Client: The target is a Staphylococcus AMP-binding enzyme, possibly one domain of it.

Target sequence: MTVTLRERDDAGIGQLFVKSPMTFSGYLGEASVNEWIATGDYARIENDVLYLKGRVQDRLIIGGKNVYPAVIEQHLKQRPEIVDVVIVRLPHDKLGELAIALYTGPEQLDIQAVRHWLSSRVSRYEIPSKFIYVATLPYTESGKVSRKMAQTCYERGDYQ

Starting minibinder: MDDSDVEFSLRVLELFDEGFRRLQDEGYQFSRREYVDDLEEFIEAYRDGEDPEEAFRRILRRR

Here is the predicted structure of the unmutated complex.
Amino acid sequence: MTVTLRERDDAGIGQLFVKSPMTFSGYLGEASVNEWIATGDYARIENDVLYLKGRVQDRLIIGGKNVYPAVIEQHLKQRPEIVDVVIVRLPHDKLGELAIALYTGPEQLDIQAVRHWLSSRVSRYEIPSKFIYVATLPYTESGKVSRKMAQTCYERGDYQ
Amino acid sequence: MDDSDVEFSLRVLELFDEGFRRLQDEGYQFSRREYVDDLEEFIEAYRDGEDPEEAFRRILRRR
Repeated sequence: MTVTLRERDDAGIGQLFVKSPMTFSGYLGEASVNEWIATGDYARIENDVLYLKGRVQDRLIIGGKNVYPAVIEQHLKQRPEIVDVVIVRLPHDKLGELAIALYTGPEQLDIQAVRHWLSSRVSRYEIPSKFIYVATLPYTESGKVSRKMAQTCYERGDYQ
Repeated sequence: MDDSDVEFSLRVLELFDEGFRRLQDEGYQFSRREYVDDLEEFIEAYRDGEDPEEAFRRILRRR
């Protein structure tokens, strides 16, 4: 199996594609093919290791920069105050989009302390502009937070 | 930055394909959509920390 990144950005992050020997065997009702398959993830490759950045459709563009919600969420989940967190988007006239963090946990964050802590771990565009403490988040059947449902709830005002 | 990244070995992708190959050898025929959907779910499960063999068995159980 081989991999490639398409449309790589300045940080070397691109859309992950795979080419599998399984496609030479052919699909049901189809001729054998040697094709690149989009995995649906952004990644970077370094020393033969893939570093997954999150789903292609979840990427934000803030101030002209690519921002990957899954990366921000993984950093934030290192905080003991946070049980679950999801990044949702808010349109912004100057920046294009803003990242909004919805989080659950036993207590509210010290927002300034969390922003300071993030500033040594992510770029300034990756720091959420707002943190909203919520009682619960919407979960998928697999038990993961649904970003799509959280975004819908946010847009209709459920967390305000 | 590297601490927040999920490492994903190419060997894990090969394990996924080996499982599909075994099903194909047993006479299972799959569509392009089935392969792509299961691959995406496998990558997501691995990104979330599920053991690759358990994730693979769970996903193929449905087939």

All structures and binding effects here are model predictions, so experiments might show something different.

Does p.Asp5Asn with p.Arg32Trp improve binding, or is it a liability?

Consultant: It's a predicted liability. The binder loses a negative charge in a loop and a positive one in helix 2. Neither sequence docks convincingly, so contacts can't explain the drop.

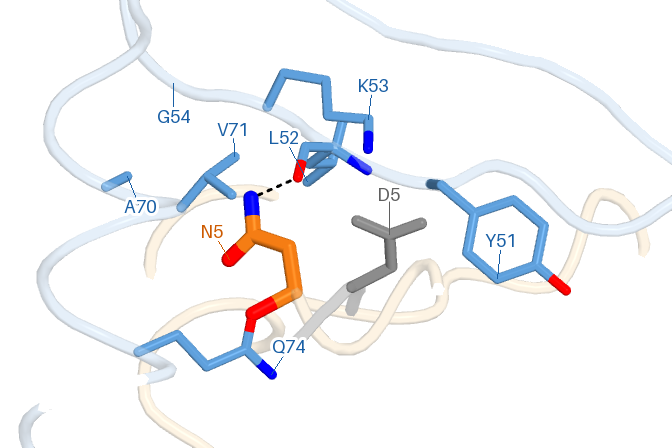
The p.Asp5Asn site, old side chain gray and new orange, with target residues including Tyr51, Lys53 and Gln74 in blue. In every panel, a dashed line is a polar contact in that particular model; only those that persist from model to model count as bonds in the text.

Client: If the parent sequence acquires p.Tyr35His, which way does binding move?

Consultant: Downward, the predictions say. Helix 2 gets a smaller, more polar ring, but the binder's placement remains too uncertain to interpret.

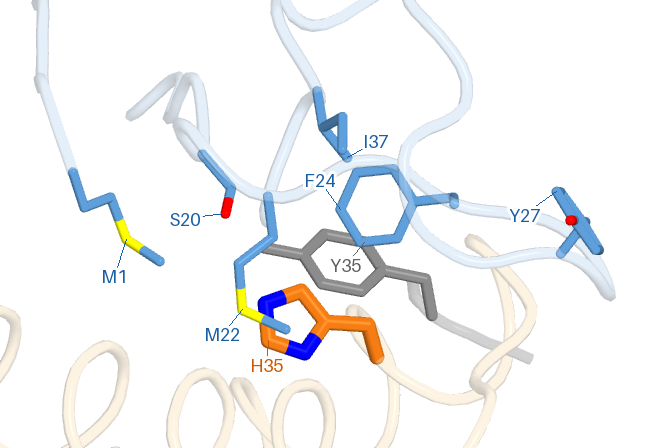
The p.Tyr35His site with target Ser20, Met22 and Ile37.

Client: Would p.Phe30Leu with p.Glu40Lys strengthen the grip?

Consultant: No, predicted binding stays roughly level. Removing a loop's aromatic ring and reversing a helix 2 charge still yields no reliable binding mode. The starting sequence stays.

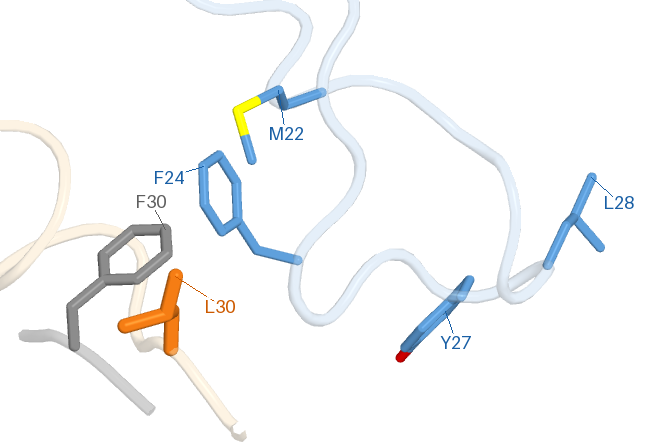
The p.Phe30Leu site with target Met22, Phe24 and Tyr27.

Client: Sort p.Met1Asp with p.Asp17Phe: stronger binder, weaker, or no change?

Consultant: Weaker, as modelled. The N-terminus gains a charge and helix 1 trades one for a ring, with no dependable docking to show why that hurts.

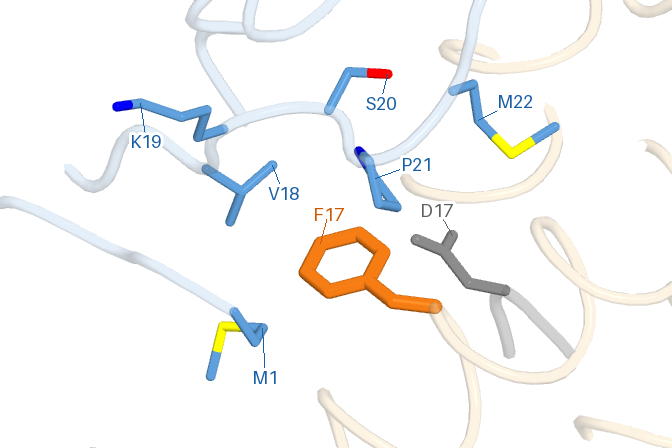
The p.Asp17Phe site with target Met1, Ser20 and Met22.

Client: Is p.Phe8Leu an improvement or a liability?

Consultant: A predicted improvement, and the binder now docks credibly. Leu8, in its strand, pairs backbones with target Leu50 and nestles against Leu50 and Leu52. Leucine probably fits this hydrophobic patch better than a bulky ring. This becomes the parent sequence.

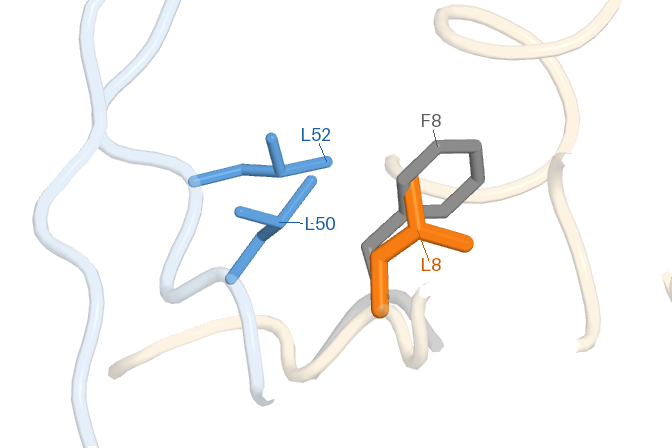
The p.Phe8Leu site with target Leu50 and Leu52.

Client: Suppose it acquires p.Val6Gly and p.Arg47Met. Where does binding go?

Consultant: Downward in the model, and the docking becomes uncertain. In the parent sequence, Val6 pairs backbones with target Leu52 and rests against it, while Arg47 in helix 2 forms a salt bridge with target Asp41. Glycine may loosen the strand, and methionine can't form that bridge. Either could be responsible.

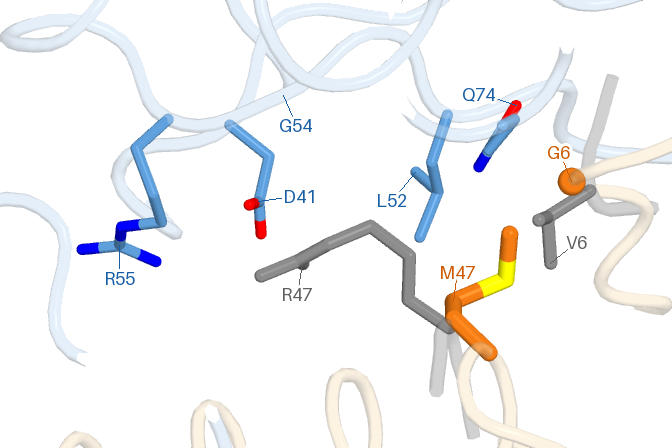
The p.Val6Gly and p.Arg47Met sites with target Asp41, Leu52 and Arg55.

Client: Would p.Asp5Pro with p.Glu40Arg tighten the hold?

Consultant: Yes, predicted binding strengthens, and both carry forward. Asp5 gives up salt bridges to target Arg44 and Lys53, while Pro5 lies against the target helix at Ala70, Val71 and Gln74. Position 40 exchanges a salt bridge with target Arg55 for a hydrogen bond to target Ala38's backbone and contact with Thr39. Proline's rigid, nonpolar ring may suit that helix, though the credit can't be divided.

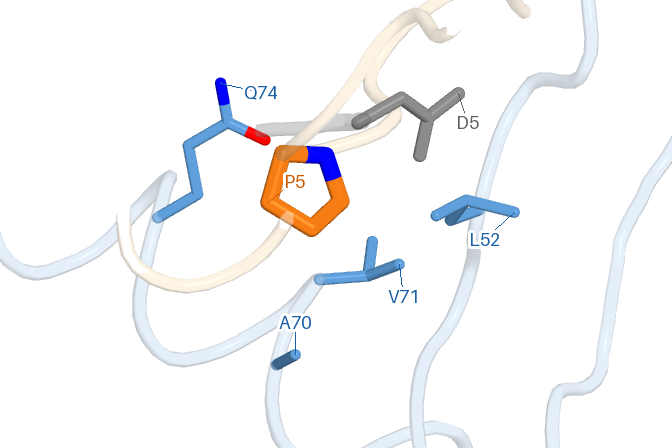
The p.Asp5Pro site, old binder overlaid on the new pose, with target Ala70, Val71 and Gln74.

Client: Which bin takes p.Tyr35Asn: stronger, weaker, or unchanged?

Consultant: Far weaker, by prediction, with no trustworthy docking left. Tyr35 in helix 2 hydrogen-bonds to target Ser20 and covers Met22 and Ile37. Asparagine can hydrogen-bond too, but probably lacks the reach and nonpolar surface. Histidine's earlier setback fits that reading.

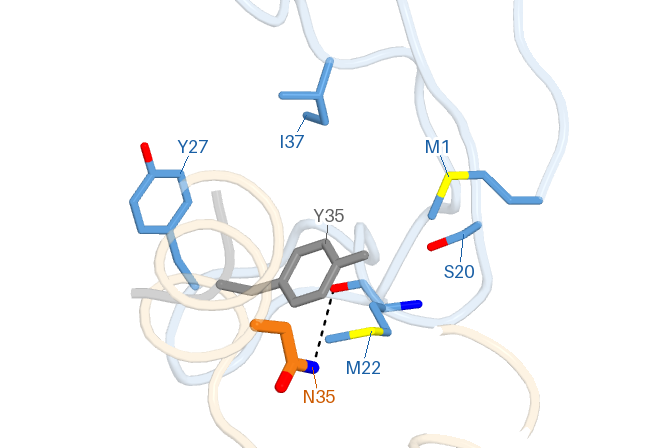
The p.Tyr35Asn site with target Ser20, Met22 and Ile37.

Client: Does p.Ser4Gly with p.Arg32Lys help or hurt?

Consultant: It's predicted to hurt badly. Lys32 keeps arginine's salt bridge to target Glu35, though a backbone hydrogen bond to target Glu30 goes. Gly4 loses serine's hydrogen bond to target Lys53 and contact with Tyr51, and binder Asp3 releases target His75. A floppier N-terminal loop is a plausible cause, but isn't isolated.

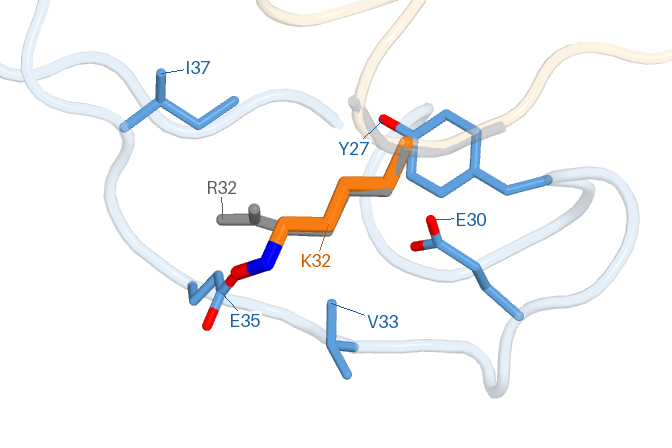
The p.Arg32Lys site with target Tyr27, Glu30 and Glu35.

Client: If the parent sequence takes on p.Val6Phe and p.Arg40Tyr, how does binding shift?

Consultant: Most likely downward. Phe6 keeps the modelled pairing with target Leu52, and Tyr40 still bonds to target Ala38's backbone. Binder Ser4 switches from target Lys53 to Leu52's backbone, but the contacts offer no clear explanation.

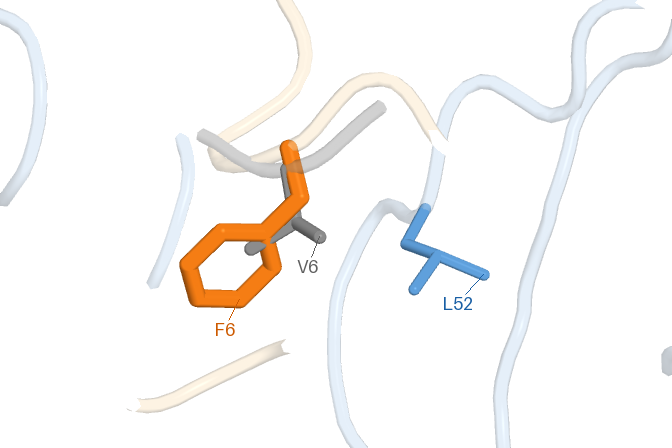
The p.Val6Phe site with target Leu52.

Client: Would p.Asp3His with p.Glu44Gln make the binder hold tighter?

Consultant: No, the predicted grip weakens. Asp3 in the loop has a salt bridge to target Lys53 and a hydrogen bond to His75. His3 makes no lasting contact, and binder Ser4 also lets go. Position 44 in helix 2 hardly engages either way, so the lost charge at 3 is the likelier cause.

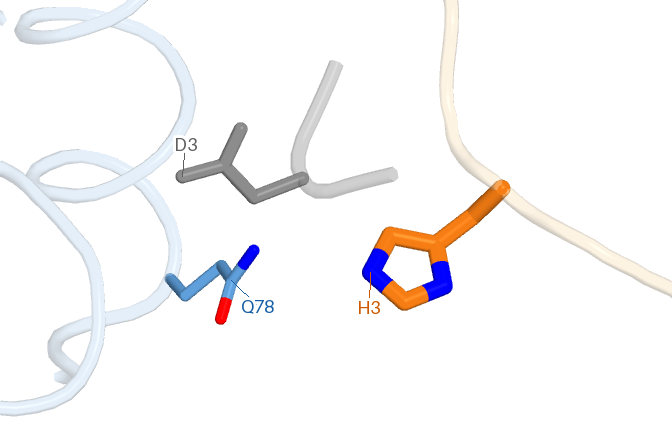
The p.Asp3His site, old binder overlaid on the new pose, with target Gln78.

Client: How would you classify p.Asp17Val with p.Phe20Trp?

Consultant: A much weaker predicted binder, without a convincing placement. Both original helix 1 residues touch target Met22, and Asp17 hydrogen-bonds to target Ser20. Valine can't supply that bond, and tryptophan may crowd the site.

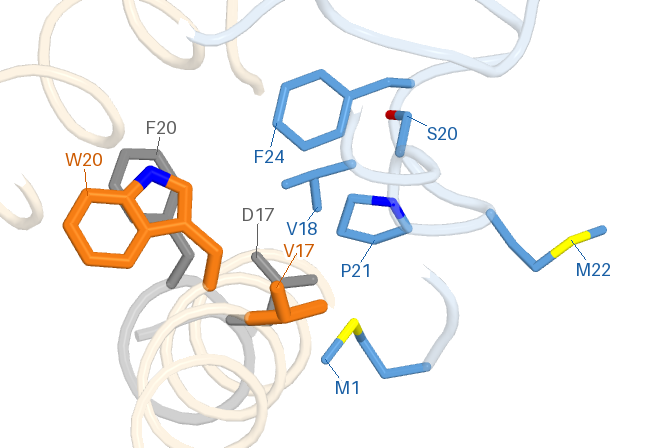
The p.Asp17Val and p.Phe20Trp sites with target Ser20 and Met22.

Client: Is p.Pro5Asn with p.Glu7Met an asset or a liability?

Consultant: A large predicted liability. Met7 in the strand keeps contact with target Tyr51 and adds Val49. But Asn5 merely grazes target Gln74, abandoning Ala70 and Val71, and binder Asp3 loses target His75. That suggests proline holds the loop in place, though both mutations may contribute.

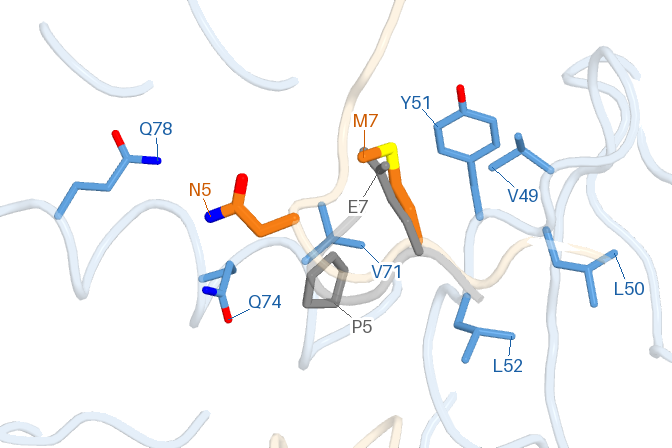
The p.Pro5Asn and p.Glu7Met sites with target Val49, Tyr51, Val71 and Gln74.

Client: Imagine adding p.Leu8Phe and p.Leu13Trp. Which direction then?

Consultant: Sharply downward in the predictions, and the docking is again unreliable. Restoring Phe8 undoes the mutation that first seated the binder against target Leu50 and Leu52. Tryptophan may also be too large where Leu13, in helix 1, meets target Met1.

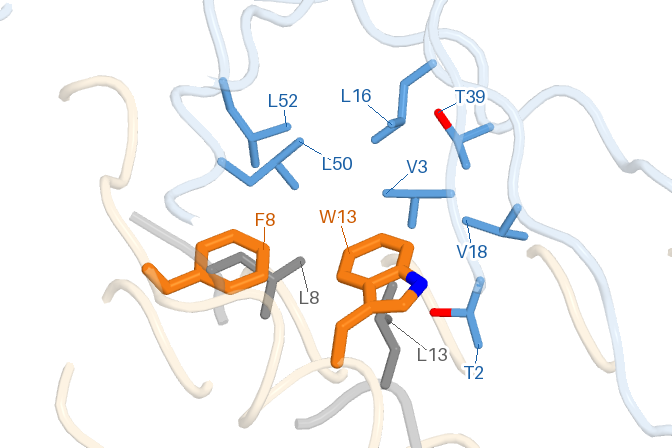
The p.Leu8Phe and p.Leu13Trp sites with target Val3, Leu50 and Leu52.

Client: Would p.Leu10Ile with p.Leu15Ala firm up the grip?

Consultant: Yes, modelled binding strengthens, making this design the parent sequence. Ile10 in helix 1 keeps the backbone bond to target Asp48 and contact with Val3, while trading target Met1 for Leu50. Its branched shape may better extend the hydrophobic patch beside binder Leu8. Position 15 has no steady contact before or after, though it could act indirectly.

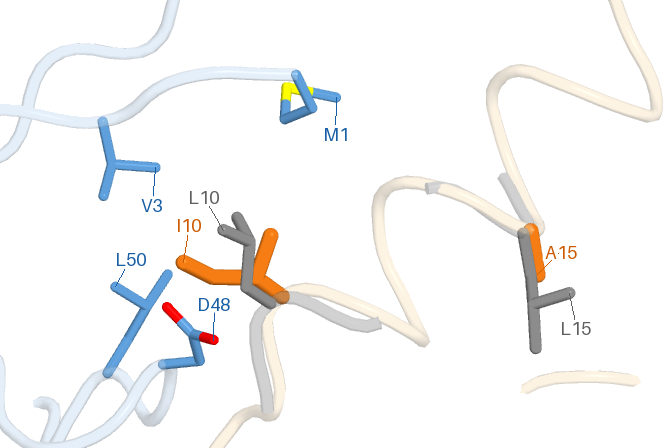
The p.Leu10Ile and p.Leu15Ala sites with target Val3, Asp48 and Leu50.

Client: Where does p.Ser9Pro with p.Phe20Met fall: stronger, weaker, or no change?

Consultant: Stronger, as computed, and both are kept. Pro9 in the strand only brushes target Asp48 and Val49, as serine does, and Met20 stays on target Met22. The gains come elsewhere: binder Asp17 reaches target Met1, Gln24 bonds to target Thr23's backbone, and Phe30 meets target Met22. Proline may stiffen the approach to helix 1, or flexible methionine may let its neighbors settle.

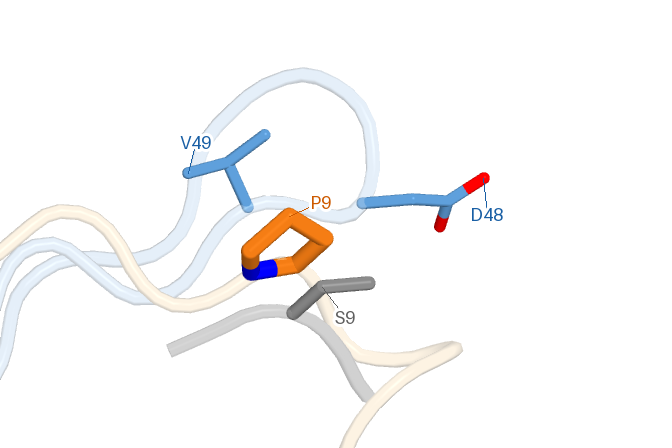
The p.Ser9Pro site with target Asp48 and Val49.

Client: Which design is best overall, and what does this target want?

Consultant: That latest design is predicted to bind far better than the start, with a confidently modelled interface.

Final sequence: MDDSPVELPIRVLEAFDEGMRRLQDEGYQFSRREYVDDLREFIEAYRDGEDPEEAFRRILRRR

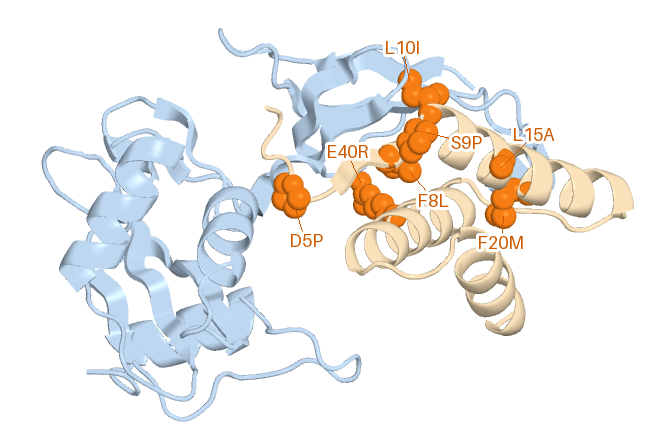
The final complex, target pale blue and binder pale orange, with side chains that differ from the start as orange spheres.

The predictions favor a binder strand that pairs with target Leu50 and Leu52, with medium-sized aliphatic side chains at Val6, Leu8 and neighboring Ile10. Before it, they favor acidic Asp3 and hydrogen-bonding Ser4 near target Lys53, and rigid Pro5 against the target helix.

Around target Ser20 and Met22, they favor polar Asp17, flexible Met20 and Tyr35's hydroxyl-bearing ring. Binder Arg40 reaches target Ala38's backbone, and Arg47 supplies a positive charge for target Asp41.

The clearest things to avoid are phenylalanine at 8 and smaller polar residues at 35. Glycine at 4 or 6, tryptophan at 13 or 20, and losing Asp3 or Pro5 also look unfavorable, though that evidence comes only from paired mutations.